# Tuning a minibinder against a Mesorhizobium DUF6894 protein

The target is a DUF6894 domain-containing protein from an unclassified Mesorhizobium, and the sequence used here may be a single domain of it.

Target sequence: MPKFFFDVSDGGEVYHDARGVILPNEDSAKLRGCEIVTRLVVGTHHPKDESRELLCTIRDMAGRPMMKIRVESGAPVVSEETESPSAEE

The binding site spans a helix, a neighbouring strand and nearby loops. Against it sits a 66-residue minibinder with three helices.

Starting design: MSAEEIARSERLYRNLLPEPTAFRIHMYFFYRREHGLSPAEAARRAEEMLELAQRDFPEFFRRVLQ

Here is the predicted structure of the unmutated complex.
């Protein structure tokens, strides 16, 4: 069963996920990454940062970035990395 | 710590604890920014806090798994 790693940047610091999460497929990893950044935005609502930009990079077990999730207008927006046959819509 | 700071921390805790990865990431940034810990130490402290929270508040993690 594949494992995915969720690295998160808050614009100044980067959390490197060394633990990872075992998930069935890439769609499940996308949903989890969206949940992670959504909870971080809500849970870290800082008055001074006003919607601080968050970027989650999902990596596979080979260490390759598969997709990036950033927060736009308070909502997650997914960009698939190098493999996306149609991600650049 | 003021009552407002404690209440803010409790809201953040409630919003993050249901997703362990999100909790870990929040605590990492907290230790980096507020305590100035190195990346390795901040990550270690964040993991310790998650383990304590899972032990003390297991029902939060059960609800997230739905």
């Amino acid at each position: 069963m594949p494992k995915f790693f969720f690295d998160v940047s808050d614009g100044g610091e980067v959390y490197h996920d060394a633990r990872g999460v075992i998930l069935p497929n890439e769609d499940s990893a996308k949903l989890r990454g969206c949940e992670i950044v959504t909870r971080l935005v809500v849970g870290t609502h800082h008055p001074k940062d006003e919607s601080r930009e968050l970027l989650c990079t999902i990596r596979d077990m080979a260490g390759r970035p598969m997709m990036k999730i950033r927060v736009e207008s308070g909502a997650p927006v997914v960009s698939e990395e190098t493999e996306s046959p149609s991600a650049e819509e | 710590m003021s009552a407002e700071e404690i209440a803010r921390s409790e809201r953040l805790y409630r919003n993050l604890l249901p997703e362990p990865t999100a909790f870990r990431i929040h605590m990492y940034f907290f230790y980096r920014r507020e305590h100035g810990l190195s990346p390795a130490e901040a990550a270690r402290r964040a993991e310790e806090m998650l383990e304590l929270a899972q032990r003390d508040f297991p029902e939060f993690f059960r609800r997230v798994l739905q």

The target's Val8, Tyr15, Ile36 and Leu40 form a largely hydrophobic centre, ringed by charged residues including Asp10, Glu13, Asp17, Arg19 and Arg39. The binder's second helix covers this centre, while its first lies against the target's helix.

All structures and binding effects described here are computed, and none has been measured. Each mutant is made from the running best, and its mutations carry forward only if predicted binding improves.

## 1. Tyrosine 28 to phenylalanine, glutamate 47 to leucine

Changing tyrosine 28 to phenylalanine and glutamate 47 to leucine leaves predicted affinity about the same. In helix 2, Phe28 lacks the hydroxyl for a hydrogen bond to the target's Val14 backbone, but its ring rests against Val14 and Tyr15. In helix 3, Leu47 gives up a salt bridge to target Arg19. A new hydrogen bond from binder Arg24 to target Tyr15 may offset these losses.

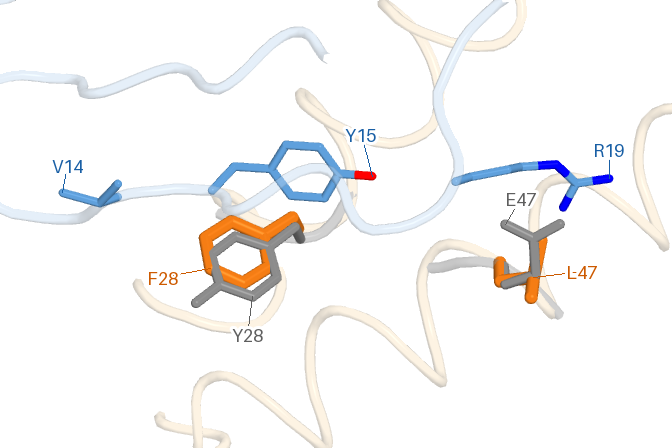
Tyrosine 28 to phenylalanine and glutamate 47 to leucine beside target Val14, Tyr15 and Arg19, with old side chains gray, new ones orange and target residues blue. The close-ups each come from a single predicted structure, whose polar contacts are dashed; a bond that most other predictions lack is treated as absent in the text.

## 2. Glutamate 47 to glutamine

With glutamate 47 to glutamine, predicted binding is essentially unchanged. The neutral amide replaces the salt bridge to target Arg19 with a hydrogen bond. Together with the leucine mutant, this suggests that a negative charge here is optional.

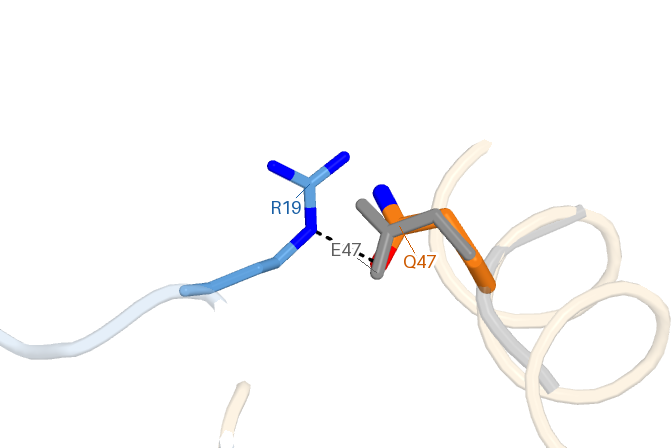
Glutamate 47 to glutamine beside target Arg19.

## 3. Isoleucine 25 to phenylalanine

Mutating isoleucine 25 to phenylalanine makes predicted binding weaker. Ile25 reaches from helix 2 into the target's Val8, Tyr15 and Leu40. The ring keeps these neighbours and adds Ile36, but binder Leu12, Leu16 and Pro18 each lose a contact with the target's helix. Phenylalanine may be too bulky to let the binder settle.

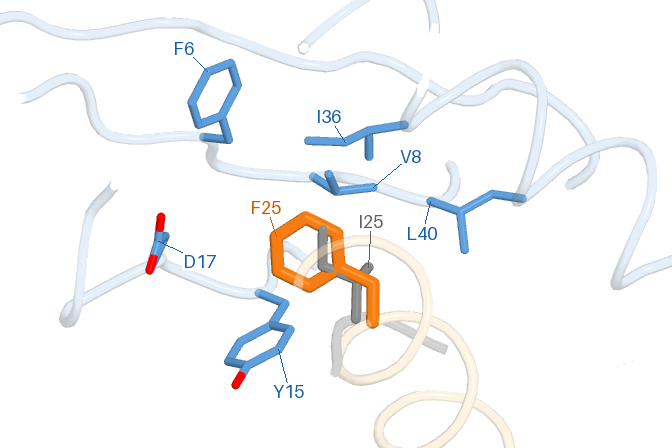
Isoleucine 25 to phenylalanine among target Val8, Tyr15, Ile36 and Leu40.

## 4. Arginine 33 to histidine

Arginine 33 to histidine has little effect on predicted affinity. Late in helix 2, Arg33 forms a salt bridge with target Asp10. Histidine hydrogen-bonds to the same aspartate and touches target Glu13, apparently a fair exchange.

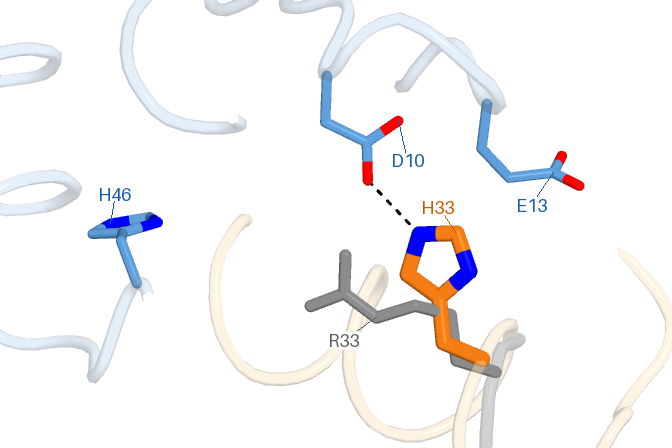
Arginine 33 to histidine near target Asp10, Glu13 and His46.

## 5. Leucine 16 to glutamate, isoleucine 25 to threonine

This mutant pairs leucine 16 to glutamate with isoleucine 25 to threonine, and predicted affinity falls sharply. In helix 1, Leu16 originally lies against target Arg39 and Leu40, while binder Ile25 occupies the hydrophobic centre. The mutant cannot be placed reliably, so its contacts are unknown. Burying a charge near target Leu40 could be costly, but this pair alone cannot separate the two effects.

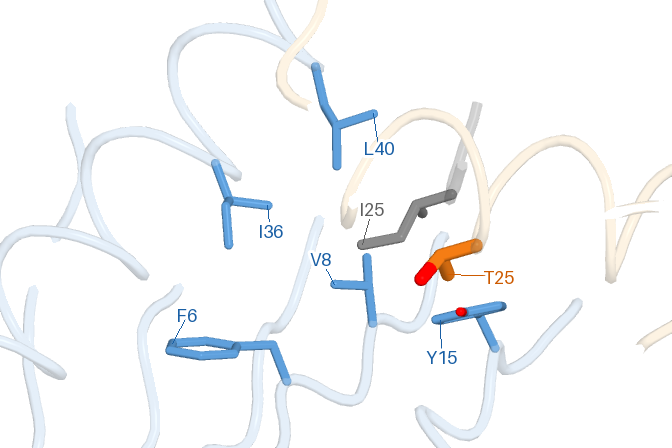
Isoleucine 25 to threonine, laid onto the earlier design's pose, among target Val8, Tyr15, Ile36 and Leu40.

## 6. Glutamate 19 to asparagine, alanine 22 to tyrosine

After glutamate 19 to asparagine and alanine 22 to tyrosine, predicted binding is much weaker. In the running best, the loop residue Glu19 forms a salt bridge with target Arg32, and Ala22 in helix 2 sits against target Ile36. No dependable arrangement emerges for the mutant. Lost charge pairing, crowding by the large ring, or both could be responsible.

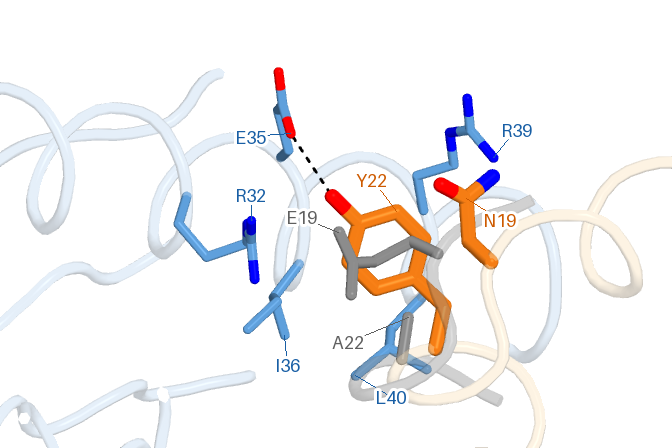
Glutamate 19 to asparagine and alanine 22 to tyrosine beside target Arg32, Glu35, Ile36 and Arg39.

## 7. Arginine 24 to lysine

Switching arginine 24 to lysine keeps predicted affinity level. This helix 2 position trades packing against target Tyr15 for a hydrogen bond to it. Both side chains are long and put a positive charge near target Arg19, which may explain their similar behaviour.

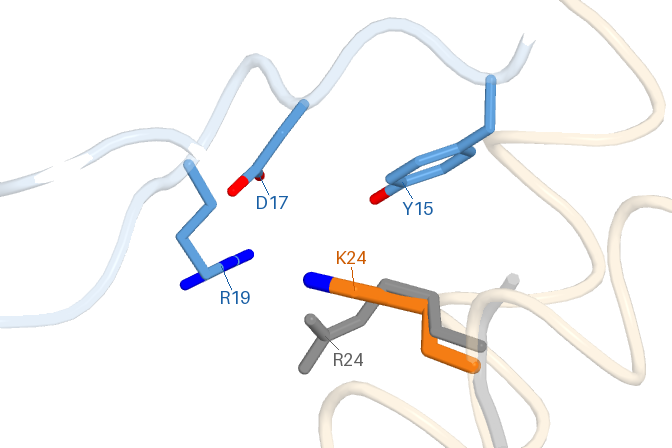
Arginine 24 to lysine near target Tyr15, Asp17 and Arg19.

## 8. Arginine 11 to glutamate, methionine 27 to phenylalanine

Arginine 11 to glutamate plus methionine 27 to phenylalanine hardly moves predicted binding. Neither position, in helices 1 and 2 respectively, keeps a steady contact with the target before or after. The starting design remains the running best.

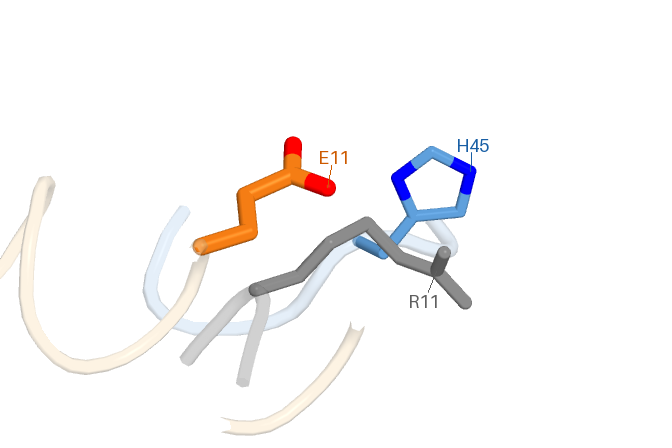
Arginine 11 to glutamate, shown with target His45.

## 9. Asparagine 15 to aspartate, histidine 26 to tyrosine

With asparagine 15 to aspartate and histidine 26 to tyrosine, predicted affinity rises sharply. In helix 1, Asp15 retains a backbone hydrogen bond with target Arg39 and contact with Val42, and its negative charge may suit that arginine. In helix 2, His26 only grazes target Leu40 and Gly43, whereas the longer tyrosine rests on Thr44. Either mutation or both may supply the gain, and both enter the new running best.

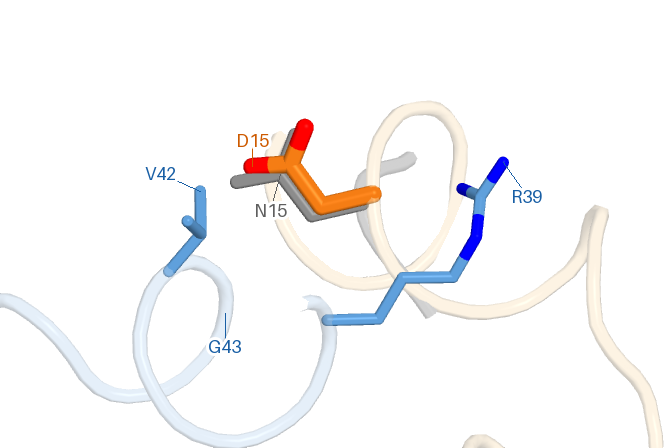
Asparagine 15 to aspartate beside target Arg39, Val42 and Gly43.

## 10. Glutamate 4 to aspartate, aspartate 15 to glutamate

Combining glutamate 4 to aspartate with aspartate 15 to glutamate decreases predicted affinity. Position 4, early in helix 1, has no lasting target contact in either form. Glu15 keeps the same interactions with target Arg39 and Val42, although binder Leu16 loses touch with target Gly43. The contacts do not clearly explain the decline.

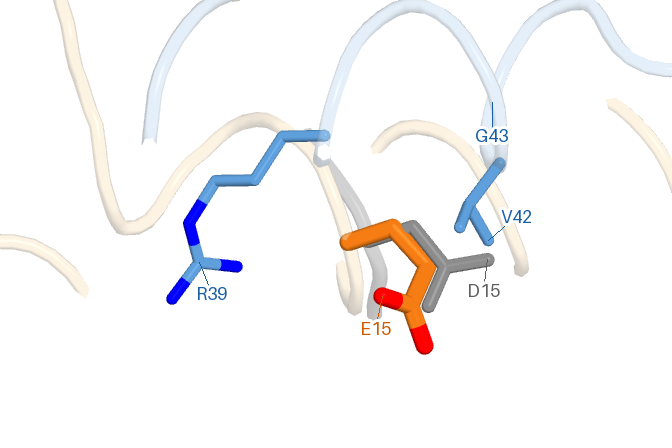
Aspartate 15 to glutamate beside target Arg39, Val42 and Gly43.

## 11. Arginine 24 to tryptophan, phenylalanine 29 to proline

Arginine 24 to tryptophan and phenylalanine 29 to proline together make predicted binding far weaker. Beforehand, Arg24 touches target Tyr15, and Phe29 covers target Val8, Asp10, Glu13 and Tyr15. The mutant's position on the target is uncertain. Proline removes a broad contact surface and may disrupt helix 2, though the bulky tryptophan could also contribute.

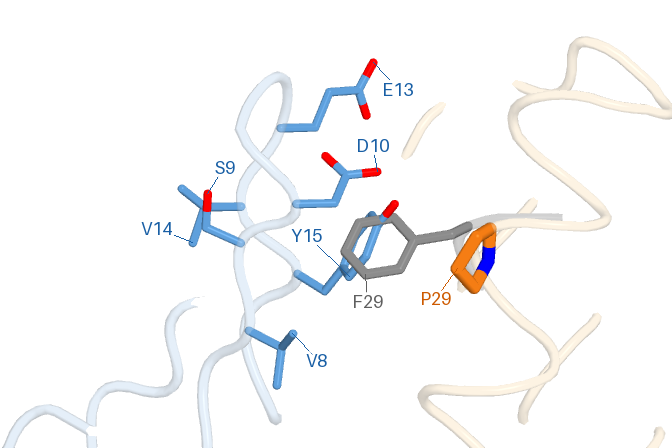
Phenylalanine 29 to proline among target Val8, Asp10, Glu13 and Tyr15.

## 12. Arginine 11 to glutamate, arginine 33 to threonine

When arginine 11 to glutamate comes with arginine 33 to threonine, predicted affinity falls steeply. In this running best, Arg11 hydrogen-bonds to the target's Gly43 backbone, and Arg33 pairs with target Asp10. Neither replacement holds a steady contact.

Threonine may be too short to reach Asp10 as arginine and histidine do. However, Glu11 cannot be cleared by mutant 8, where the arginine it replaces has no contact to lose.

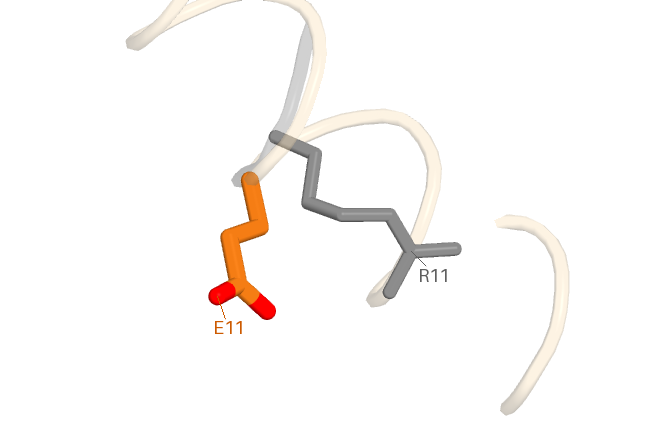
Arginine 11 to glutamate, with the old binder laid onto the new pose and no target residue close enough to draw.

## 13. Isoleucine 25 to threonine

Made alone, isoleucine 25 to threonine increases predicted affinity. Threonine is smaller but similarly branched, and still touches target Val8, Tyr15 and Leu40. Elsewhere, binder Arg24 gains a salt bridge to target Asp17, while binder Leu12 and Ala22 reach target Gly43 and Arg39 respectively.

Less bulk may let the helices seat better, which also fits the loss with phenylalanine. The result points to Glu16 as the likelier problem in mutant 5, although the background differs. Thr25 joins the running best.

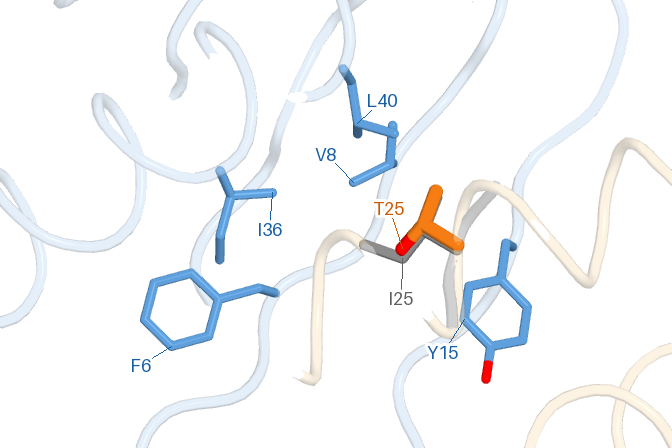
Isoleucine 25 to threonine among target Val8, Tyr15, Ile36 and Leu40.

## 14. Alanine 22 to methionine, tyrosine 28 to tryptophan

Alanine 22 to methionine with tyrosine 28 to tryptophan gives much weaker predicted binding. Met22 adds target Glu35 to its neighbours Ile36 and Arg39, but binder Glu19 loses its packing against the latter two, and binder Thr21 leaves Ile36. Trp28 stays against target Tyr15 but lacks the hydrogen bond that Tyr28 now makes to target Glu13. The larger side chains may displace more useful contacts than they add.

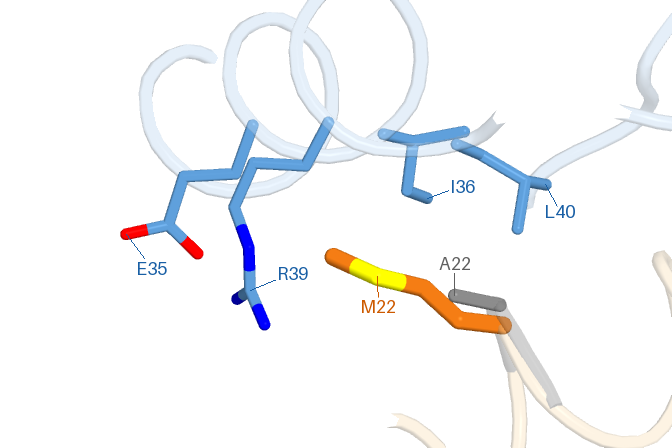
Alanine 22 to methionine beside target Glu35, Ile36, Arg39 and Leu40.

## 15. Leucine 12 to methionine, arginine 24 to histidine

On changing leucine 12 to methionine and arginine 24 to histidine, predicted affinity decreases greatly. In helix 1, Met12 touches target Gly43 just as leucine does. His24 hydrogen-bonds to target Tyr15 but, being shorter and mostly neutral, forms no salt bridge with Asp17. That loss is a plausible cause, though it is not tested alone.

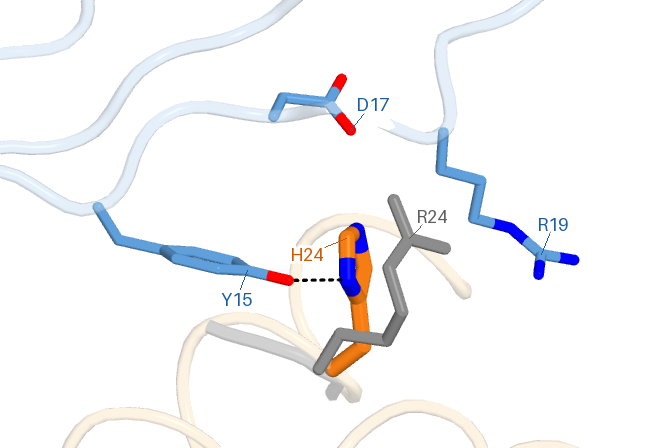
Arginine 24 to histidine near target Tyr15, Asp17 and Arg19.

## 16. Phenylalanine 29 to tyrosine, leucine 50 to alanine

Phenylalanine 29 to tyrosine and leucine 50 to alanine leave predicted binding much as it is. Tyr29 preserves the ring's packing and adds hydrogen bonds to the target's backbone at Val8, Glu13 and Tyr15. These may only repay the cost of taking the hydroxyl out of water. Position 50, in helix 3, has no steady target contact either way. Neither mutation is kept.

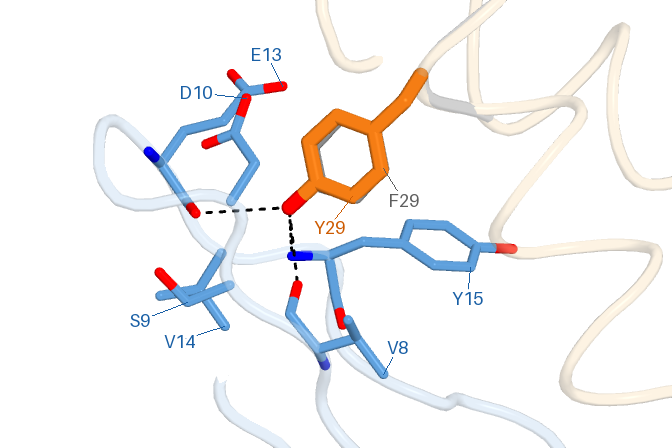
Phenylalanine 29 to tyrosine among target Val8, Asp10, Glu13 and Tyr15.

## 17. Tyrosine 28 to alanine

Trimming tyrosine 28 to alanine makes predicted affinity fall sharply. Alanine still touches target Tyr15, but the ring and its hydrogen bond to target Glu13 are gone, and binder Ala22 loses target Arg39. Since phenylalanine is tolerated in mutant 1, the ring may matter more than the hydroxyl.

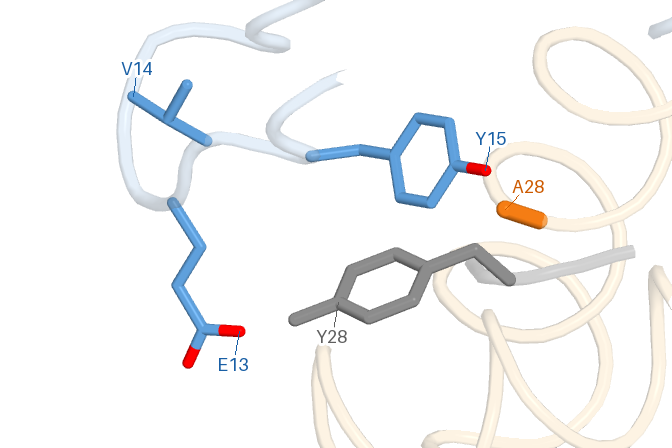
Tyrosine 28 to alanine beside target Glu13, Val14 and Tyr15.

## What this target wants from a binder

The overall best is mutant 13, carrying asparagine 15 to aspartate, isoleucine 25 to threonine and histidine 26 to tyrosine. Its predicted binding is far stronger than the starting design's, and its interface is modelled with confidence.

Final design: MSAEEIARSERLYRDLLPEPTAFRTYMYFFYRREHGLSPAEAARRAEEMLELAQRDFPEFFRRVLQ

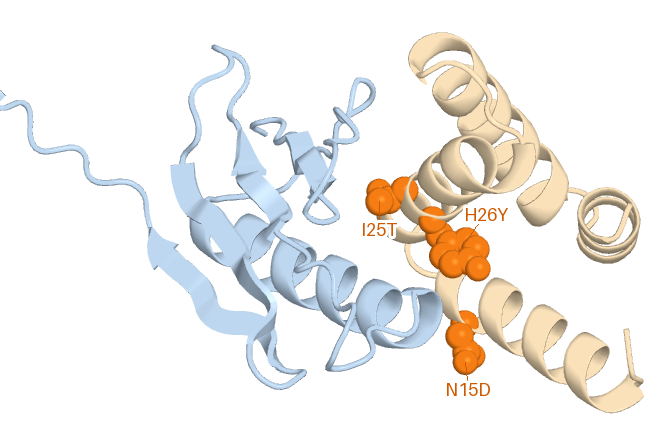
The final complex, with the target pale blue, the binder pale orange and side chains that differ from the start as orange spheres.

The predictions favor a second helix with compact residues facing the centre: Ala22 against target Ile36, and Thr25 against target Val8, Tyr15 and Leu40. They also favor phenylalanine or tyrosine at binder positions 28 and 29, over target Glu13 to Tyr15. Along the target's helix, from Arg39 to Thr44, the preferred binder pair is Asp15 with Tyr26.

At the rim, the models favor a long, positive side chain at binder position 24 near target Asp17, and a hydrogen-bond donor at 33 that reaches target Asp10. The charge at binder position 47 appears dispensable.

The clearest things to avoid are added bulk at position 25 and loss of the ring at 28. With less certainty, the paired mutants also argue against a negative charge at 16, large residues at 22 and proline within helix 2.